The target is the phosphocarrier protein HPr from Streptosporangiales.

Target sequence: MAERKVTVESEVGLHARPAATFVQTATKAPMDVTVVKMGSGGTPVNAKSILSVLALDVRHGDTIIISAEGDGADSVLDQLAAIASAS

Starting nanobody, numbered sequentially along its chain: QVQLVESGGGLVQAGGSLRLSCAASGRTDNITMMGWYRQAPGKQRELVAAIRSDGRTSYGDFVKGRFTISRGNAKNTVYLQMNSLSVEDTAVYYCAAARKIIIDPRLPRFKLKLYWGQGTQVTVSS

Modelled complex:
Amino acid sequence: MAERKVTVESEVGLHARPAATFVQTATKAPMDVTVVKMGSGGTPVNAKSILSVLALDVRHGDTIIISAEGDGADSVLDQLAAIASAS
Amino acid sequence: QVQLVESGGGLVQAGGSLRLSCAASGRTDNITMMGWYRQAPGKQRELVAAIRSDGRTSYGDFVKGRFTISRGNAKNTVYLQMNSLSVEDTAVYYCAAARKIIIDPRLPRFKLKLYWGQGTQVTVSS
């Protein structure tokens, strides 16, 4: 299990184009990828589902945890972290 | 537990407009987001528009200001006003909702459950 804890720096949060890019990148991954908003009380959701990612309501300054297992997980998580932390 | 019923699809000429409606019934408490997705043959389902319970909206990049999502007064109905339609907008349009399900009432823990309508066909002719 690899994880990344990421503060979202986009003014729009993980919505609109940043959310679309995040989900598109996650969808290309060969393993399952999950994401959760820290402090929300929610359980992790499928990072390959745009509806689920939008429903998390991740805003500027929120912290998320992204997770994946297996070969290539660190590379996928690094790419997703870069998308989420871009301003 | 949540039923979503779409209406308003059909055939329209390019440049024309359609208004889609989606009514939610059943367990509509704790719906945090409703929206519209579309799927053309051979393509993945993609976000068209979403509206949160607090009114914040999101649109797919391809919308480019042509579509507007809104809620009805009772907040159990969402609408999608589609203007300036082109043949590339031809797809099955699905209503969707996300609802919080409380896992443990002693703690603020929940999971999100997704619900989908059966879809309504929109066909844009040139």

All structures and outcomes described here are computed, and none has been confirmed by experiment.

## Design 1

Arg52Lys and Arg56His alter the binder's CDR2. Both arginines form salt bridges with target Asp57, and Arg56 also rests against target His15 and hydrogen-bonds to the Val12 backbone. The variant is predicted to bind about as well as the starting design.

Lys52 keeps the salt bridge and hydrogen-bonds to target His15 and the Leu54 backbone, perhaps compensating for His56, which makes no lasting contact. Only improvements are carried forward, so the starting design stays.

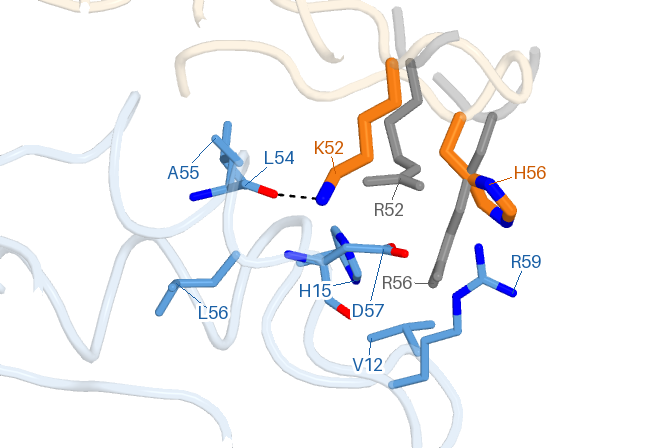
Arg52Lys and Arg56His near target Val12, His15, Asp57 and Arg59, with old side chains gray, new ones orange and target residues blue. The close-ups each come from a single predicted structure, whose polar contacts are dashed; the discussion ignores those that don't recur across predictions.

## Design 2

Ala97Phe and Leu112Met alter CDR3, where Ala97 grazes target Leu51 and Leu112 lies against target Ala55. The expected effect on affinity is detrimental.

The variant cannot be placed reliably, so contacts offer no explanation, although phenylalanine may be too bulky for an alanine site.

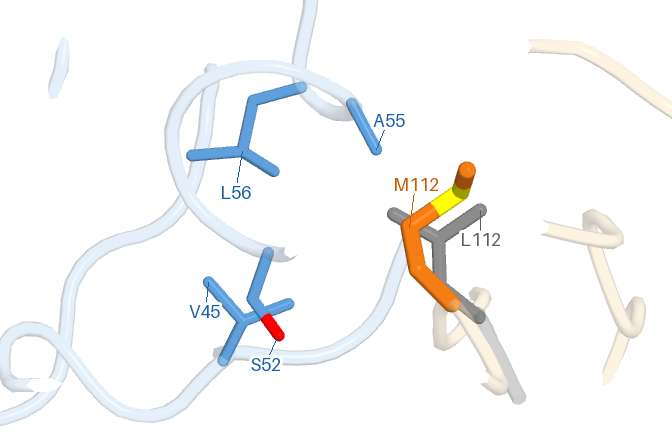
Leu112Met, laid onto the earlier design's pose, with target Val45, Ser52, Ala55 and Leu56.

## Design 3

Pro108Gly replaces a CDR3 residue that brushes target Ser40 and Gly41, and Leu114Glu one that leans on target Leu51. With both made, predicted recognition improves greatly, and this becomes the best design so far.

Glu114 still meets target Leu51 and adds hydrogen bonds to Ser49 and Ser52, while binder Leu112 gains contact with target Val45 and Leu56. A carboxylate is a good acceptor for serine hydroxyls, which plausibly explains the gain. Gly108 remains peripheral, but its flexibility may also contribute.

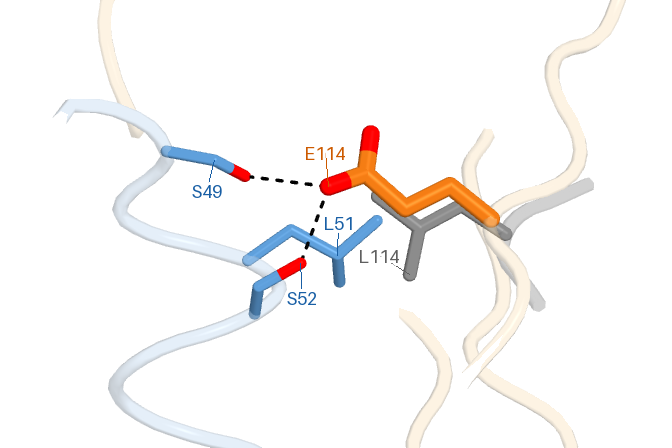
Leu114Glu with target Ser49, Leu51 and Ser52.

## Design 4

Met33Ile changes a CDR1 residue seated on target Leu51, Leu54 and Ala55, and Ile103Leu a CDR3 residue that just reaches target Thr43. The pair yields a tighter predicted binder, which becomes the best design so far.

Both new residues keep the same partners. Elsewhere, binder Arg56 loses its salt bridge to target Asp57, and Leu112 its contact with target Leu56, so contacts alone do not explain the gain. Isoleucine, being less flexible than methionine, may settle on the nonpolar patch at lower cost.

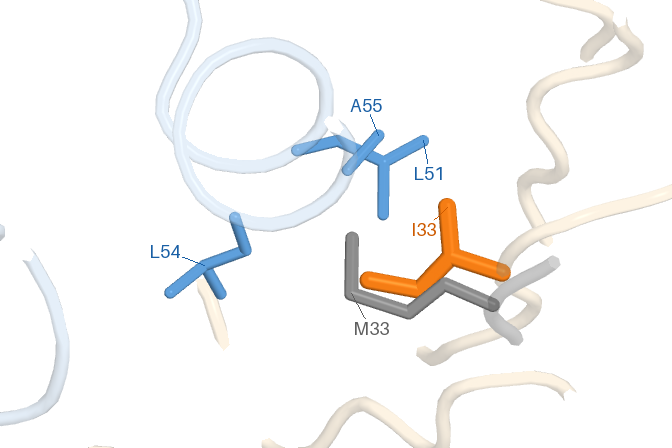
Met33Ile with target Leu51, Leu54 and Ala55.

## Design 5

Arg52Asn is paired with Leu112Phe. Arg52 now bonds to target Asp57 and the backbone of Leu54 and Ala55, while Leu112 touches target Val45. The variant is modelled as a worse binder than the best design so far.

Phe112 lies on target Ala55 and Leu56 instead, and Asn52 holds no steady partner. Asparagine is probably too short, and lacks the charge, to stand in for arginine.

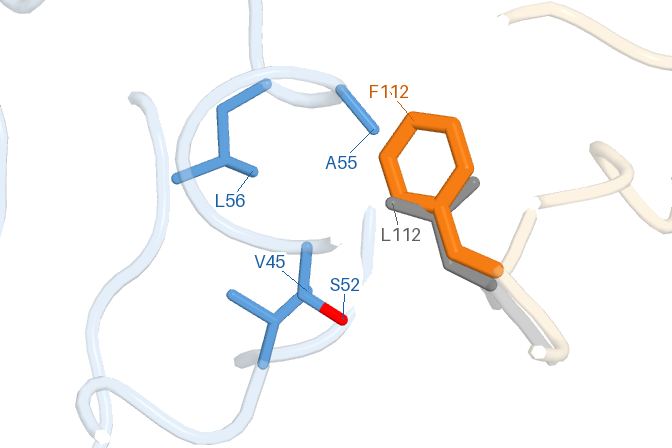
Leu112Phe with target Val45, Ser52, Ala55 and Leu56.

## Design 6

Arg52Lys changes the same partner of target Asp57, and Arg109Ser a CDR3 residue that skims target Gly41. Essentially no effect on affinity is expected.

Lys52 retains the salt bridge and the bond to target Leu54, exchanging Ala55 for His15. Ser109 stays marginal, and binder Lys111 leaves target Thr43. Either long cation appears to serve at position 52.

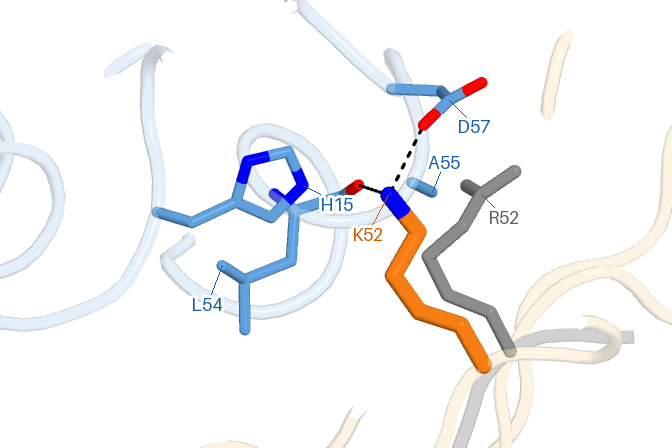
Arg52Lys with target His15, Leu54, Ala55 and Asp57.

## Design 7

Ile33Lys comes with Ser58Val. Ile33 covers target Leu51, Leu54 and Ala55, while Ser58 in CDR2 only grazes that Leu54. With these replacements, predicted recognition deteriorates sharply.

No dependable pose emerges. The cost of burying a charge against nonpolar side chains is a likely cause, though Val58 may share the blame.

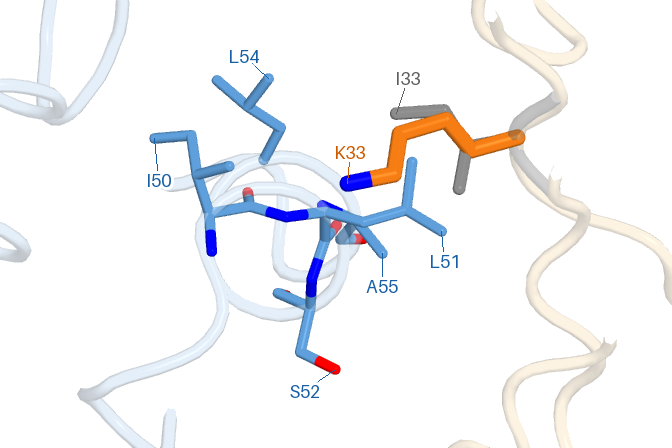
Ile33Lys, laid onto the earlier design's pose, with target Ile50, Leu51, Leu54 and Ala55.

## Design 8

Arg52Lys, at the salt bridge to target Asp57, is combined with Arg109Gln, at the fringe of target Gly41. This yields a binder computed to be about equivalent to the best design so far.

Lys52 bonds as in design 6, and Gln109 hardly meets the target, suggesting that position 109 needs no charge.

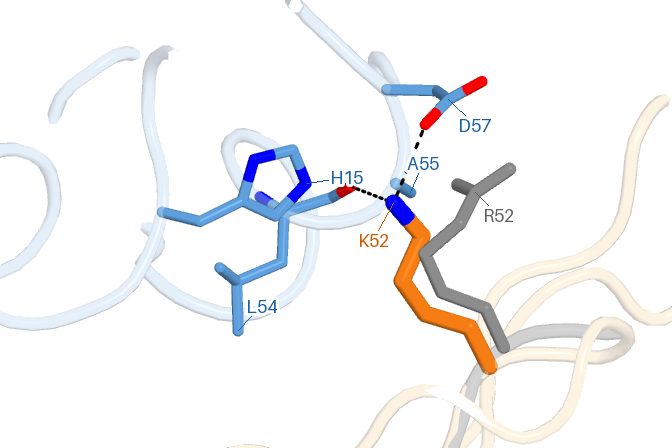
Arg52Lys beside target His15, Leu54, Ala55 and Asp57.

## Design 9

Ala96Ser and Arg109His replace residues in glancing contact with target Leu51 and Gly41, respectively. The variant is predicted to be about as good a binder as the best design so far.

Both new side chains remain at the margin, presumably too little engaged to matter.

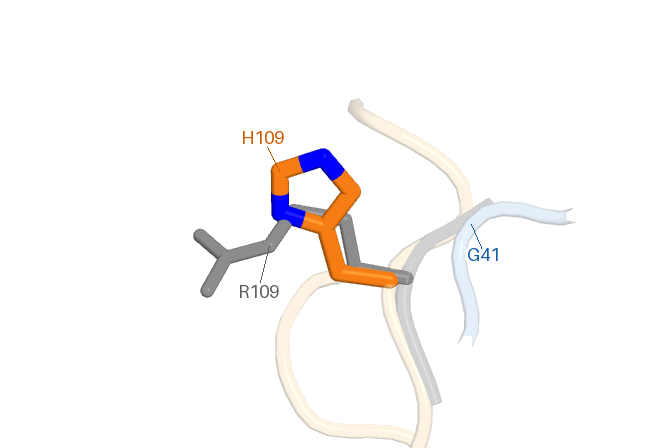
Arg109His with target Gly41.

## Design 10

Thr32Gln alters a CDR1 residue that brushes target Ala55, and Glu114Asp the partner of target Ser49 and Ser52. The expected effect on affinity is strongly detrimental.

Asp114 bonds only to Ser49, Gln32 has no stable contact, and binder Arg56 loses its bond to target Val12 and its packing against His15. Aspartate keeps the charge but is one methylene shorter, so reach probably matters here.

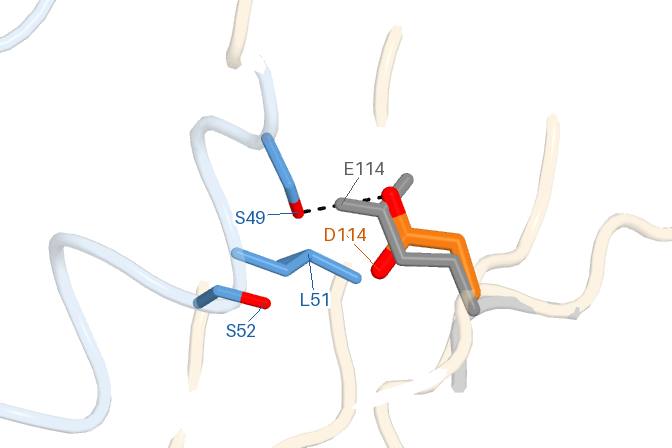
Glu114Asp with target Ser49, Leu51 and Ser52, the old binder laid onto the new pose.

## Design 11

Arg109Val changes the residue skimming target Gly41, and Lys113Tyr one with no steady target partner. Should both be made, recognition is predicted to deteriorate.

Val109 lightly touches target Gly41 and Thr43, and Tyr113 stays unengaged. Binder Lys111 leaves target Thr43, but it also does so in neutral designs, so the contacts give no clear reason.

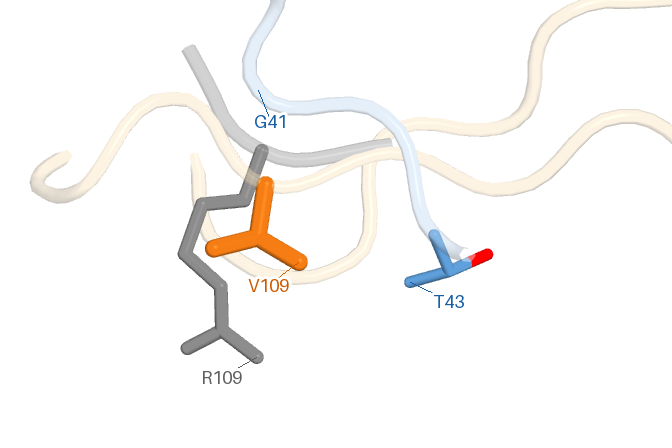
Arg109Val with target Gly41 and Thr43.

## Design 12

Arg52Lys and Arg109Pro revisit the salt bridge to target Asp57 and the faint contact with target Gly41. They yield a far looser predicted binder.

The contacts resemble those of designs 6 and 8, where Lys52 is tolerated. Suspicion therefore falls on proline, which may constrain the CDR3 backbone just before binder Phe110 pairs with a target loop.

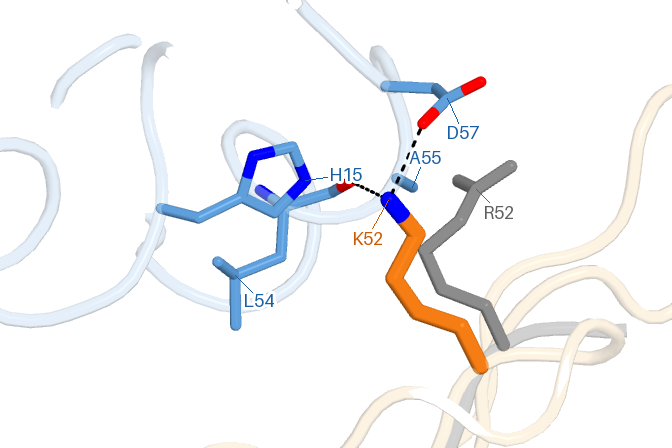
Arg52Lys among target His15, Leu54, Ala55 and Asp57.

## Design 13

Asp54Trp accompanies Phe110Leu. Asp54 forms a salt bridge with target Arg59, while Phe110 lies over target Gly41 and Gly42 and bonds backbone to backbone with Gly41 and Thr43. The variant is modelled as a far worse binder than the best design so far.

Its placement is uncertain. Losing the charge pair, losing a flat ring over the glycines, or accommodating tryptophan could each be responsible.

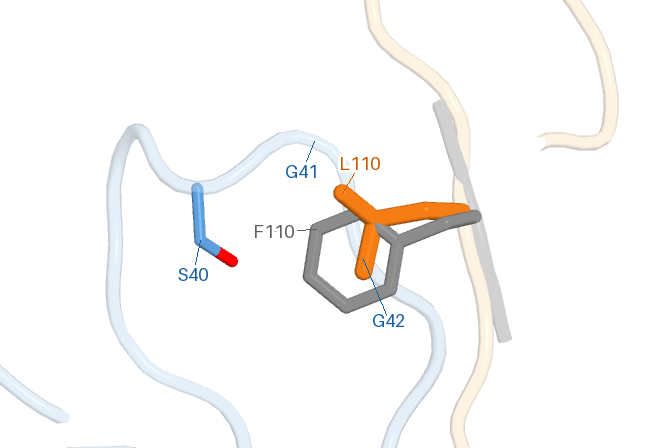
Phe110Leu with target Ser40, Gly41 and Gly42.

## Design 14

Ile33Val shortens the residue on target Leu51, Leu54 and Ala55, and Ser58Arg lengthens one at the edge of that Leu54. The computed effect on affinity is severely detrimental.

Val33 no longer reaches target Leu54, which Arg58 now contacts along with Ala16, and binder Arg52 loses its bond to target Ala55. Replacing nonpolar cover with a bulky charged group may suit this patch poorly.

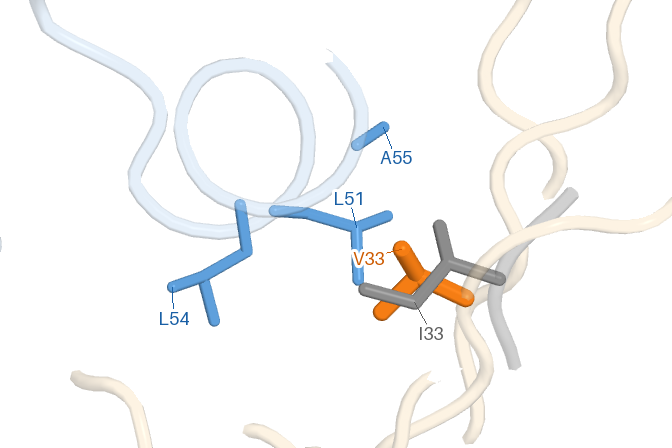
Ile33Val with target Leu51, Leu54 and Ala55.

## Design 15

Leu103Val and Leu112Val replace leucines that respectively graze target Thr43 and rest on target Val45. With both made, predicted recognition deteriorates greatly.

Val103 loses touch, while Val112 meets target Val45, Ser52 and Ala55. Binder Phe110 gives up both its bond and its packing with target Gly41, suggesting that the shorter side chains shift CDR3.

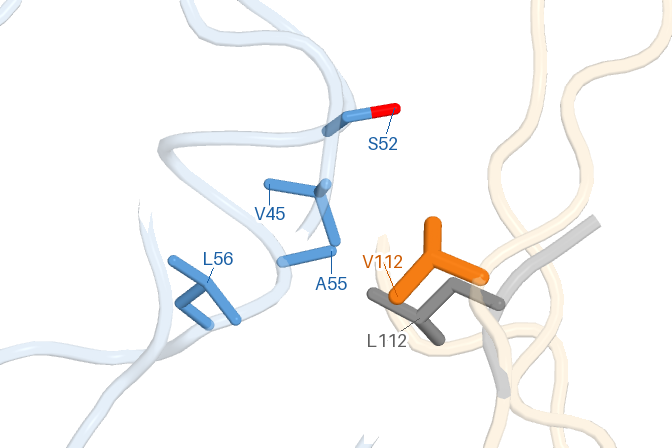
Leu112Val with target Val45, Ser52, Ala55 and Leu56.

## Design 16

Asp54Ser changes the partner of target Arg59, and Arg56Gln the residue bonded to target Val12 and His15. Together they yield a looser predicted binder.

Neither new residue holds a contact. The old ones lay near like charges, target Asp57 and Arg59 respectively, but their attractions apparently outweighed that repulsion.

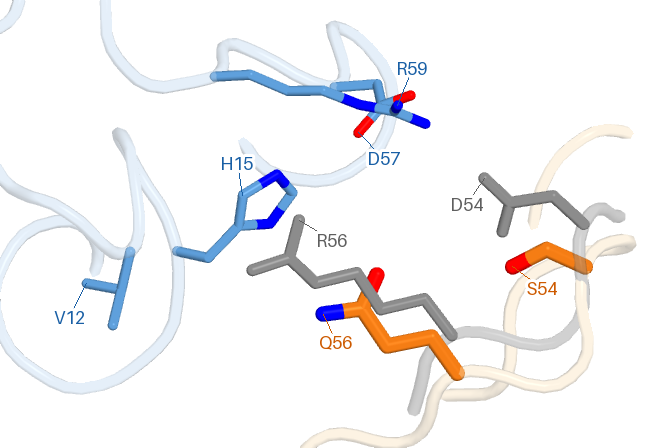
Asp54Ser and Arg56Gln with target Val12, His15, Asp57 and Arg59.

## Design 17

Ile33Leu alters the contact with target Leu51, Leu54 and Ala55, and Leu112Pro that with target Val45. The variant is expected to bind far worse than the best design so far.

There is no trustworthy pose to interpret. Proline may distort CDR3, or leucine's different branching may fit position 33 poorly.

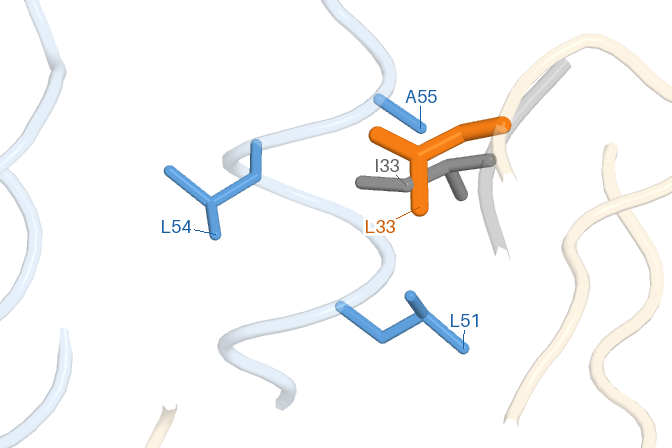
Ile33Leu with target Leu51, Leu54 and Ala55.

## Design 18

Phe110Thr replaces the ring over target Gly41 and Gly42, and Glu114Arg the carboxylate joining target Ser49 and Ser52. The predicted effect on affinity is detrimental.

Thr110 keeps the backbone bonds but not the packing, and Arg114 bonds only to Ser49. Either loss could matter. Both aspartate and arginine at position 114 miss target Ser52, which suggests that glutamate has the geometry to span the serines.

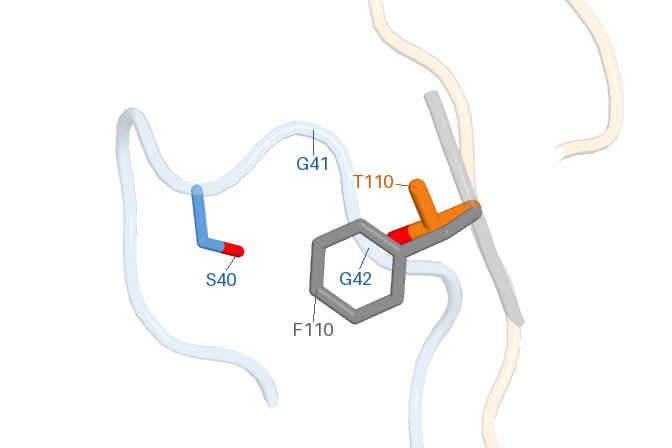
Phe110Thr with target Ser40, Gly41 and Gly42.

## The best design and the target's preferences

Design 4 is the best overall. It carries Met33Ile, Ile103Leu, Pro108Gly and Leu114Glu and is predicted to bind far better than the start, with moderate confidence in the modelled interface.

Final sequence: QVQLVESGGGLVQAGGSLRLSCAASGRTDNITIMGWYRQAPGKQRELVAAIRSDGRTSYGDFVKGRFTISRGNAKNTVYLQMNSLSVEDTAVYYCAAARKIILDPRLGRFKLKEYWGQGTQVTVSS

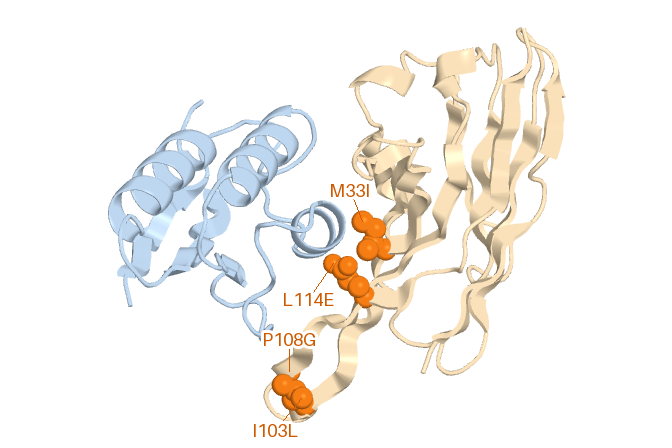
The final complex, with the target pale blue, the binder pale orange and side chains that differ from the start as orange spheres.

The predictions favor a nonpolar center with polar contacts around it. Binder Ile33, with the untested framework residues Tyr37 and Leu47, covers the helical patch of target Ile50, Leu51, Leu54 and Ala55. Beside it, glutamate at binder position 114 reaches target Ser49 and Ser52. In CDR2, the favored arrangement is arginine or lysine at 52 for target Asp57, aspartate at 54 for target Arg59, and arginine at 56 for target Val12 and His15, although His56 is tolerated alongside Lys52. In CDR3, Phe110 lies over the target's glycine loop and Leu112 rests on target Val45, while position 109 accepts several polar residues.

Because replacements come in pairs, individual blame remains an inference. Within that limit, the predictions argue against a charged or smaller residue at binder position 33, short neutral residues at the CDR2 salt bridges, proline at 109 or 112, and giving up Phe110, Leu112 or Glu114.